Biochemist: The target is a bacterial calcium binding protein, with this sequence: MSRSKRATIDALIAEATVDCYNDSECVTGFYTMLEDNLAVPFRTAVLGVDVTVTGVDLGVDDQITAVCTRDRAKQRVPVLDLPLPTPPPDGVQWIDAYRHWLRGM

The starting design is a 71-residue minibinder: SLPALRAELERVTAELRQSRADYKRELARIKAAGGPDMPAEIRAFRRGHRLDVQSYLQQIKVLLEQIAAAQ

Where does it sit?

Structural biologist: Its two helices lie against an acid-rich surface formed by target helices, a strand and adjoining loops. Every structure and effect on binding here is a computational judgment of a modelled interface, not a measurement.

Biochemist: Our reference is the best design so far, initially the starting one. What does p.Arg46Phe do in helix 2?

Structural biologist: Computed binding goes down sharply. Arg46 lies against target Thr32 and Met33 and forms a salt bridge with Asp36. Phenylalanine offers bulk without charge or hydrogen bonds, and the variant cannot be placed reliably.

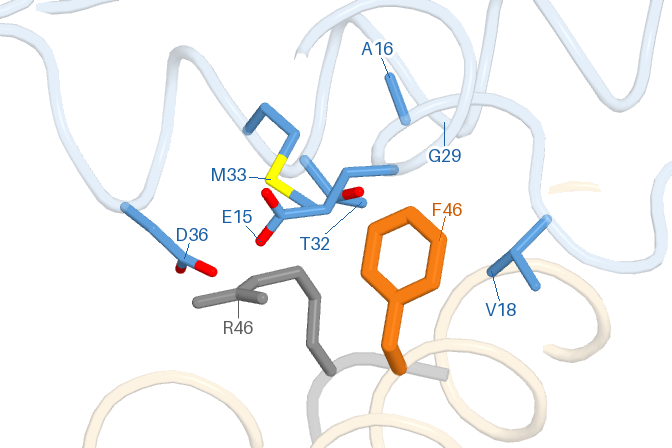
The p.Arg46Phe site, with the old side chain gray, the new one orange, and target residues including Thr32, Met33 and Asp36 blue. Here and below, any dashes link polar atoms that lie close in one sampled model; the discussion ignores those that don't recur across predictions.

Biochemist: And p.Arg50Glu, one turn along?

Structural biologist: Predicted binding is greatly reduced. Arg50 hydrogen-bonds to the target's Val18 backbone and touches Cys20, Thr28, Gly29 and Thr32. The variant's placement is uncertain, perhaps because this acidic surface repels glutamate.

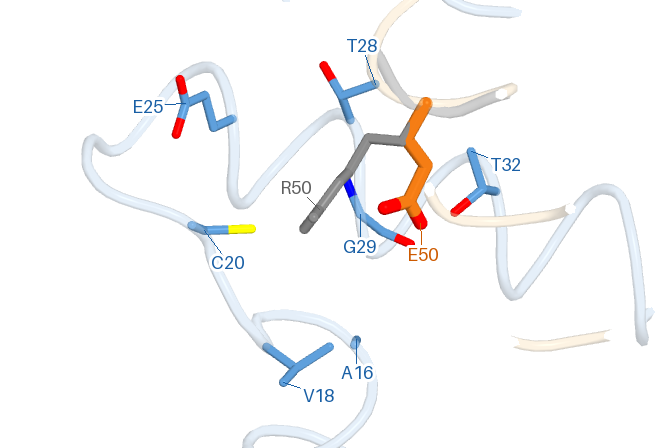
Substitution p.Arg50Glu overlaid on the reference pose, near target Val18, Cys20 and Thr28.

Biochemist: What about p.Arg50Val/p.Leu57Tyr, both in helix 2?

Structural biologist: The pair is predicted to destabilize the complex. Val50 keeps only target Thr28. Leu57 rests on target Leu58 and Gly59, whereas tyrosine touches Leu58 and Val60 and hydrogen-bonds to target Asp57 and the Leu58 backbone. Neither substitution can be blamed alone.

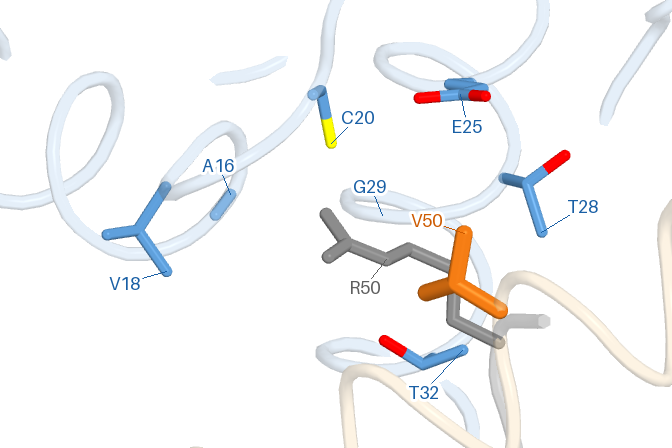
Substitution p.Arg50Val beside target Val18, Thr28 and Thr32.

Biochemist: How does p.Arg46Glu fare?

Structural biologist: Computed binding falls steeply, leaving no dependable arrangement. An acid replaces the positive partner of target Asp36, plausibly turning attraction into repulsion.

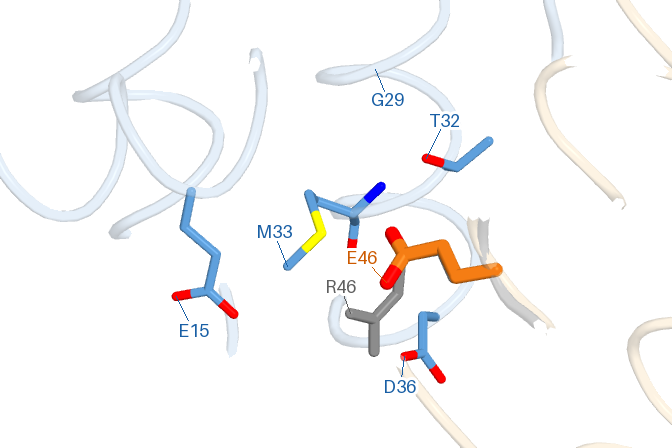
Substitution p.Arg46Glu overlaid on the reference pose, near target Met33 and Asp36.

Biochemist: And the round with p.Arg47Pro/p.Leu57Ile?

Structural biologist: Predicted binding is much reduced. Position 47 loses its salt bridge to target Asp19, and Ile57 only grazes target Leu58, Gly59 and Val60. Proline may also distort helix 2, though the effects are not separated.

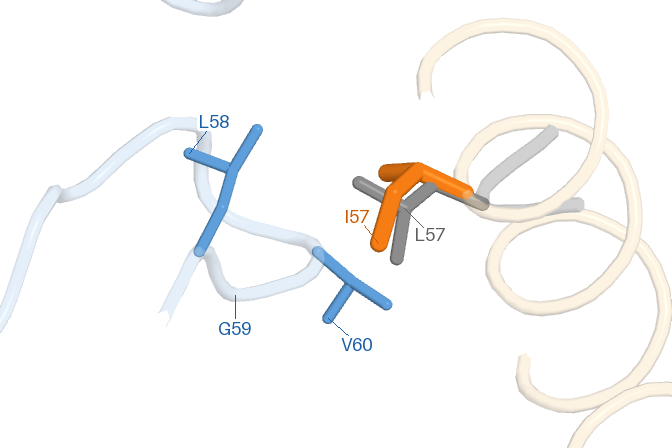
Substitution p.Leu57Ile with target Leu58, Gly59 and Val60.

Biochemist: What follows from p.Arg50Pro/p.Ile60Leu?

Structural biologist: They are predicted to destabilize the complex severely. Arg50's backbone-binding side chain is removed, and Ile60, which meets target Val60 from helix 2, changes shape. Proline could disrupt the helix, but the new contacts are too uncertain to read.

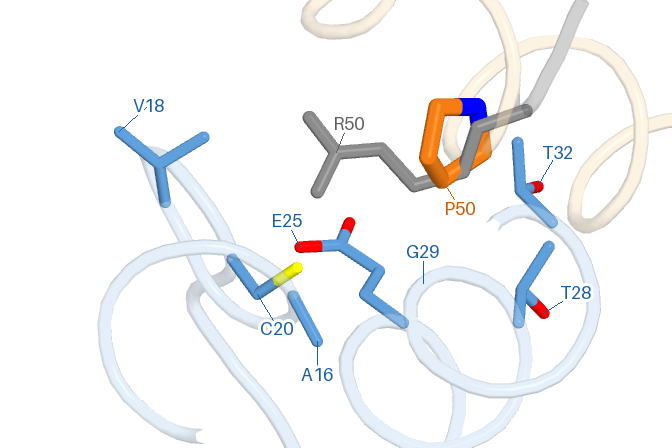
Substitution p.Arg50Pro near target Val18, Cys20 and Thr28.

Biochemist: In helix 1, what does p.Arg20Lys do?

Structural biologist: Computed binding goes up substantially, and Lys20 joins the reference. Like arginine, it hydrogen-bonds to target Tyr31 and pairs with Asp57. The bond to the target's Leu58 backbone disappears, and binder Lys24 eases off target Glu35, so the contacts don't explain the gain.

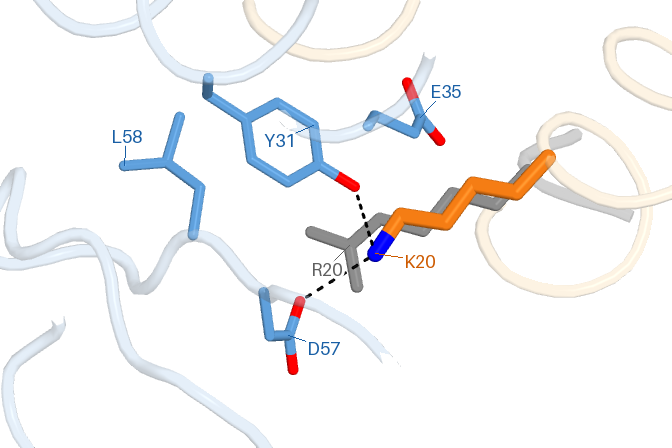
Substitution p.Arg20Lys among target Tyr31, Asp57 and Leu58.

Biochemist: And p.Arg46Glu on this background?

Structural biologist: Predicted binding is again greatly reduced. The partner for target Asp36 is gone, and even with Lys20 the binder finds no convincing position.

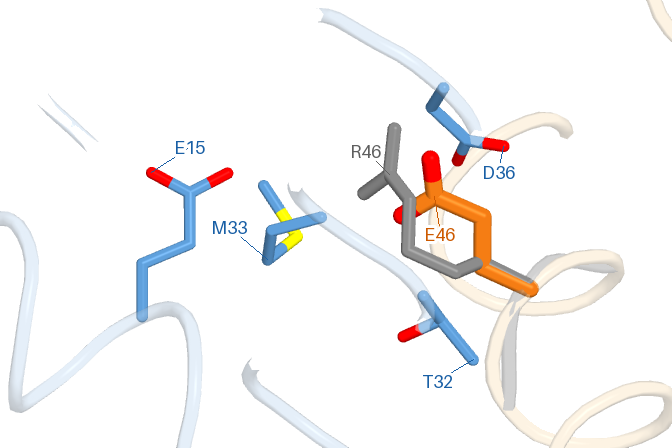
Substitution p.Arg46Glu overlaid on the reference pose, beside target Thr32 and Asp36.

Biochemist: What happens with p.Arg46Val/p.Leu57Trp?

Structural biologist: Computed binding drops a long way. Valine scarcely reaches target Met33 and Asp36. Tryptophan covers target Leu58, Gly59 and Val60 and hydrogen-bonds to Asp62, but binder Ile60 and Lys61 lose their hold on that valine. Either substitution could be responsible.

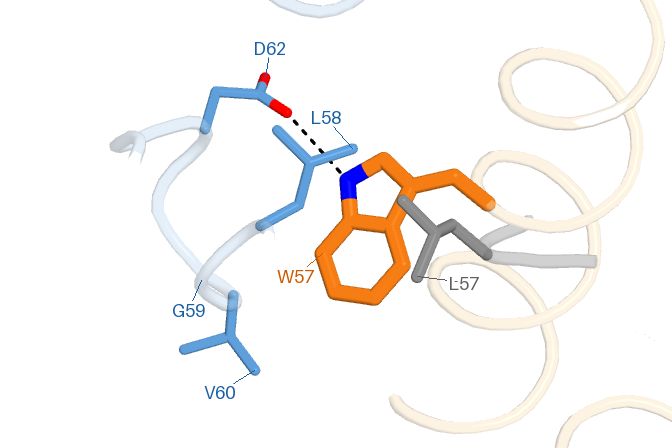
Substitution p.Leu57Trp with target Leu58, Val60 and Asp62.

Biochemist: How about p.Arg50Ser?

Structural biologist: Predicted binding is essentially unchanged, so the reference keeps Arg50. Serine gives up the bond to target Val18 and merely brushes Thr28, Gly29 and Thr32. Binder Arg47 trades its salt bridge with target Asp19 for a backbone hydrogen bond. Arg50's contacts therefore seem dispensable here.

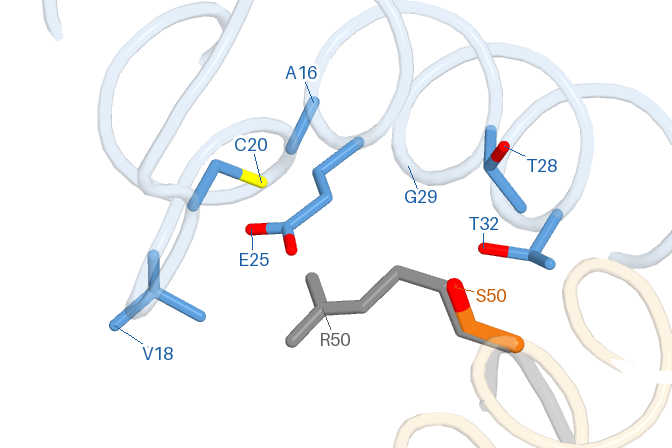
Substitution p.Arg50Ser facing target Thr28, Gly29 and Thr32.

Biochemist: And p.Lys24Tyr, in helix 1?

Structural biologist: It is predicted to destabilize the complex strongly. Lysine hardly meets target Glu35, while tyrosine lies against it and adds a hydrogen bond. Those contacts leave the loss unexplained.

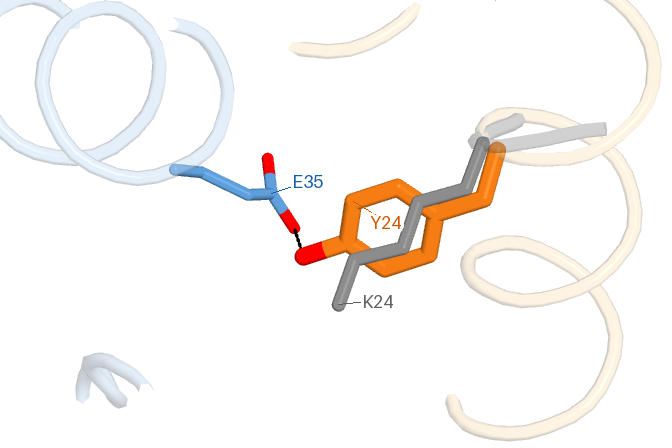
Substitution p.Lys24Tyr beside target Glu35.

Biochemist: What does p.Leu57Val do by itself?

Structural biologist: Computed binding goes down markedly. Contact shifts from target Leu58 and Gly59 to Leu58 and Val60. Glycine leaves the strand's backbone exposed, and leucine may fit against it better than a shorter, beta-branched residue.

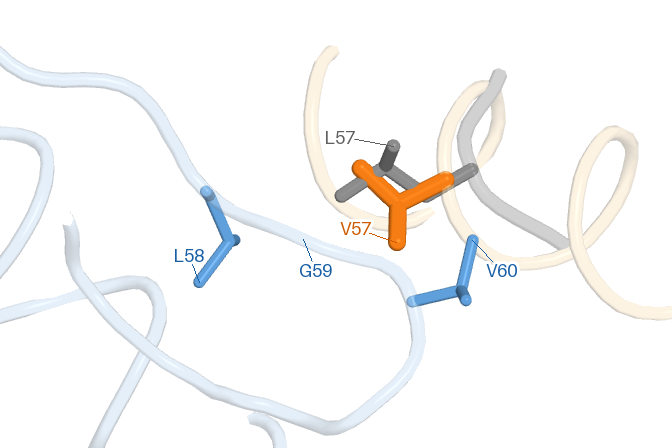
Substitution p.Leu57Val against target Leu58, Gly59 and Val60.

Biochemist: Back in helix 1, what about p.Tyr23Ile?

Structural biologist: Predicted binding is heavily reduced. Tyrosine leans on target Glu35 and Asp36 and hydrogen-bonds to the latter. Isoleucine makes no lasting contact, probably for lack of reach and a polar tip.

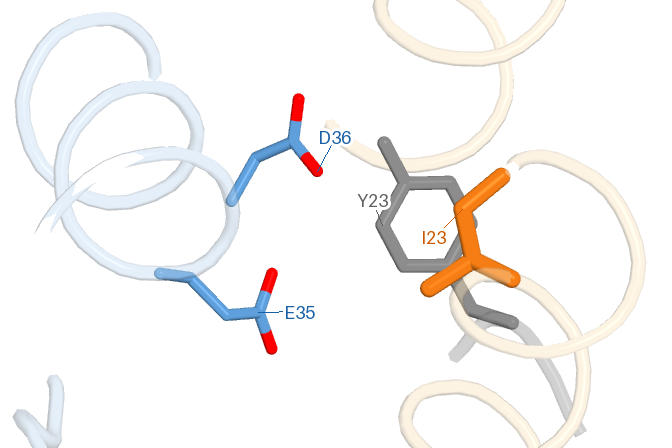
Substitution p.Tyr23Ile near target Glu35 and Asp36.

Biochemist: And p.Arg46Thr/p.Gln54Ser, in helix 2?

Structural biologist: There is a large fall in computed binding. Thr46 only skims target Thr32 and Asp36, with no salt bridge. Ser54 retains glutamine's hydrogen bond to target Thr28 but loses its packing against Glu25 and Thr28. Both shortenings may contribute.

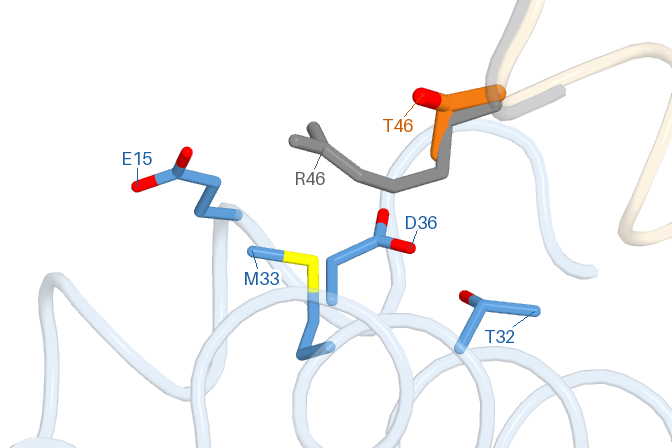
Substitution p.Arg46Thr with target Thr32, Met33 and Asp36.

Biochemist: How does the round with p.Arg50Ile/p.Val53Ile go?

Structural biologist: Predicted binding is improved, and both enter the reference. Ile50 gives up target Val18 and Cys20 and sits against Glu25, Thr28 and Gly29. A turn along, Ile53 touches target Thr28 and Tyr31, as valine did. The pair may fill the space against the target helix more snugly, though neither earns the credit alone.

Nearby arginines rearrange too. Binder Arg43 takes over the salt bridge to target Asp19 from Arg47, while Arg46 loses its bridge to target Asp36 and bonds to the Ala16 backbone.

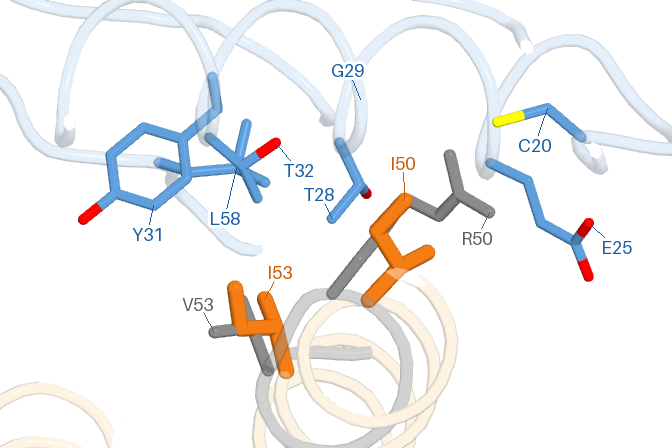
Substitutions p.Arg50Ile/p.Val53Ile facing target Glu25, Thr28, Gly29 and Tyr31.

Biochemist: What about p.Tyr23Arg/p.Ile60Leu?

Structural biologist: Computed binding goes down. Arg23 replaces the hydrogen bond to target Asp36 with a salt bridge, while Leu60 nearly loses contact with target Val60. Their individual effects are unresolved.

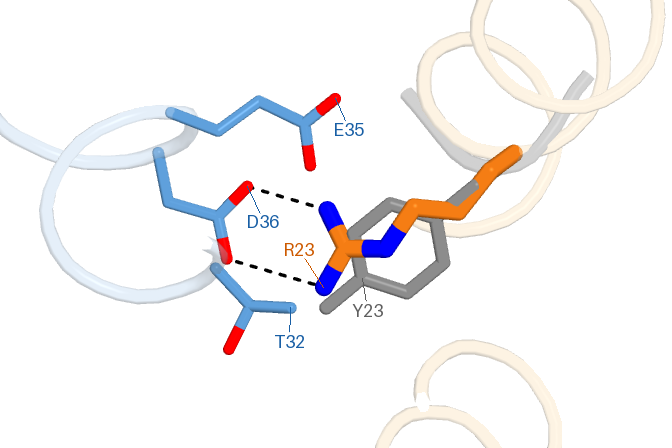
Substitution p.Tyr23Arg near target Thr32, Glu35 and Asp36.

Biochemist: And p.His49Asn, in helix 2?

Structural biologist: That is predicted to destabilize the complex. Histidine rests on target Thr32 and hydrogen-bonds to Glu35. Asparagine, perhaps too short, just grazes Thr32, and binder Tyr23 also loses its bond to target Asp36.

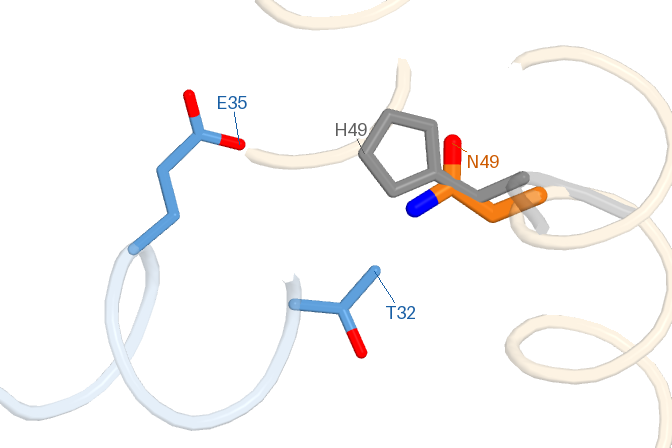
Substitution p.His49Asn beside target Thr32 and Glu35.

Biochemist: What comes of p.Ile50Asn/p.Leu57Ile?

Structural biologist: Predicted binding is reduced. Asn50 keeps target Thr28 and hydrogen-bonds to Thr32 but leaves Glu25 and Gly29. Ile57 touches target Val60 instead of Leu58 and Gly59. Binder Arg46 and Arg47 regain their earlier salt bridges, which apparently cannot offset the lost contacts.

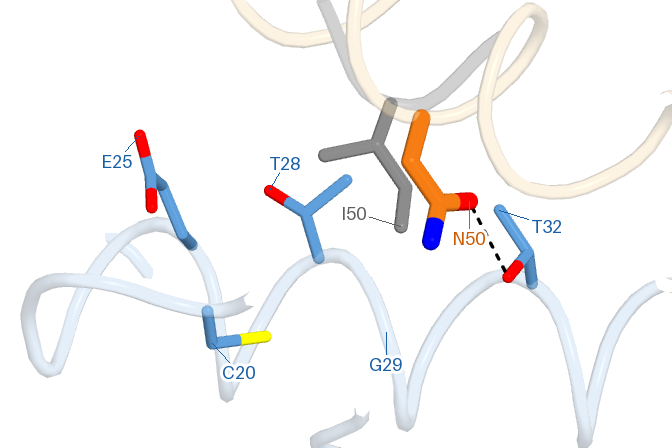
Substitution p.Ile50Asn among target Glu25, Thr28 and Thr32.

Biochemist: Which design ranks highest overall?

Structural biologist: The one carrying p.Arg20Lys/p.Arg50Ile/p.Val53Ile, with a confidently modelled interface and predicted binding far above the start. Its sequence is: SLPALRAELERVTAELRQSKADYKRELARIKAAGGPDMPAEIRAFRRGHILDIQSYLQQIKVLLEQIAAAQ

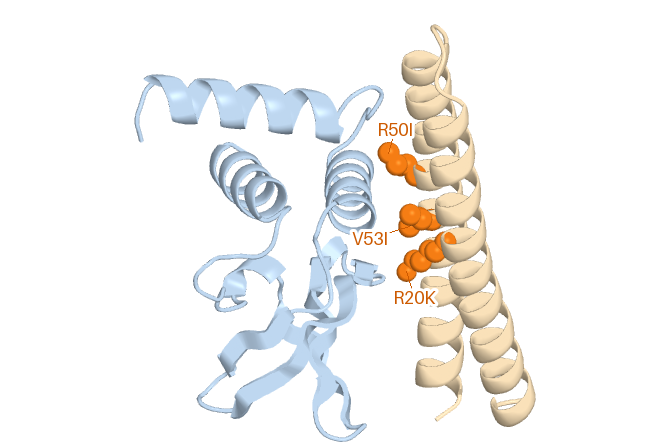
The final complex, with the target pale blue, the binder pale orange and the side chains from p.Arg20Lys/p.Arg50Ile/p.Val53Ile as orange spheres.

Biochemist: So what does this target want from a binder?

Structural biologist: The predictions favor aliphatic side chains along helix 2, bordered by positive and hydrogen-bonding groups. Binder Ile50 and Ile53, favored as a pair, cover the target helix around Thr28, while Leu57 fits target Leu58 and Gly59, and Ile60 meets target Val60.

Around them, the preferred binder residues are lysine at 20 for target Tyr31 and Asp57, tyrosine at 23 for target Asp36, and histidine at 49 for target Glu35. Arginine is favored at 46, where every design lacking it fares far worse, although its partners can change. Binder Arg43, Arg47 and Gln54 add polar contacts, but none is varied alone.

The predictions argue against glutamate at binder positions 46 and 50, tyrosine at 24, isoleucine at 23 and valine at 57. Paired substitutions also cast doubt on other replacements for Leu57 and on proline in helix 2. An extra hydrogen bond or salt bridge is no guarantee of better computed binding.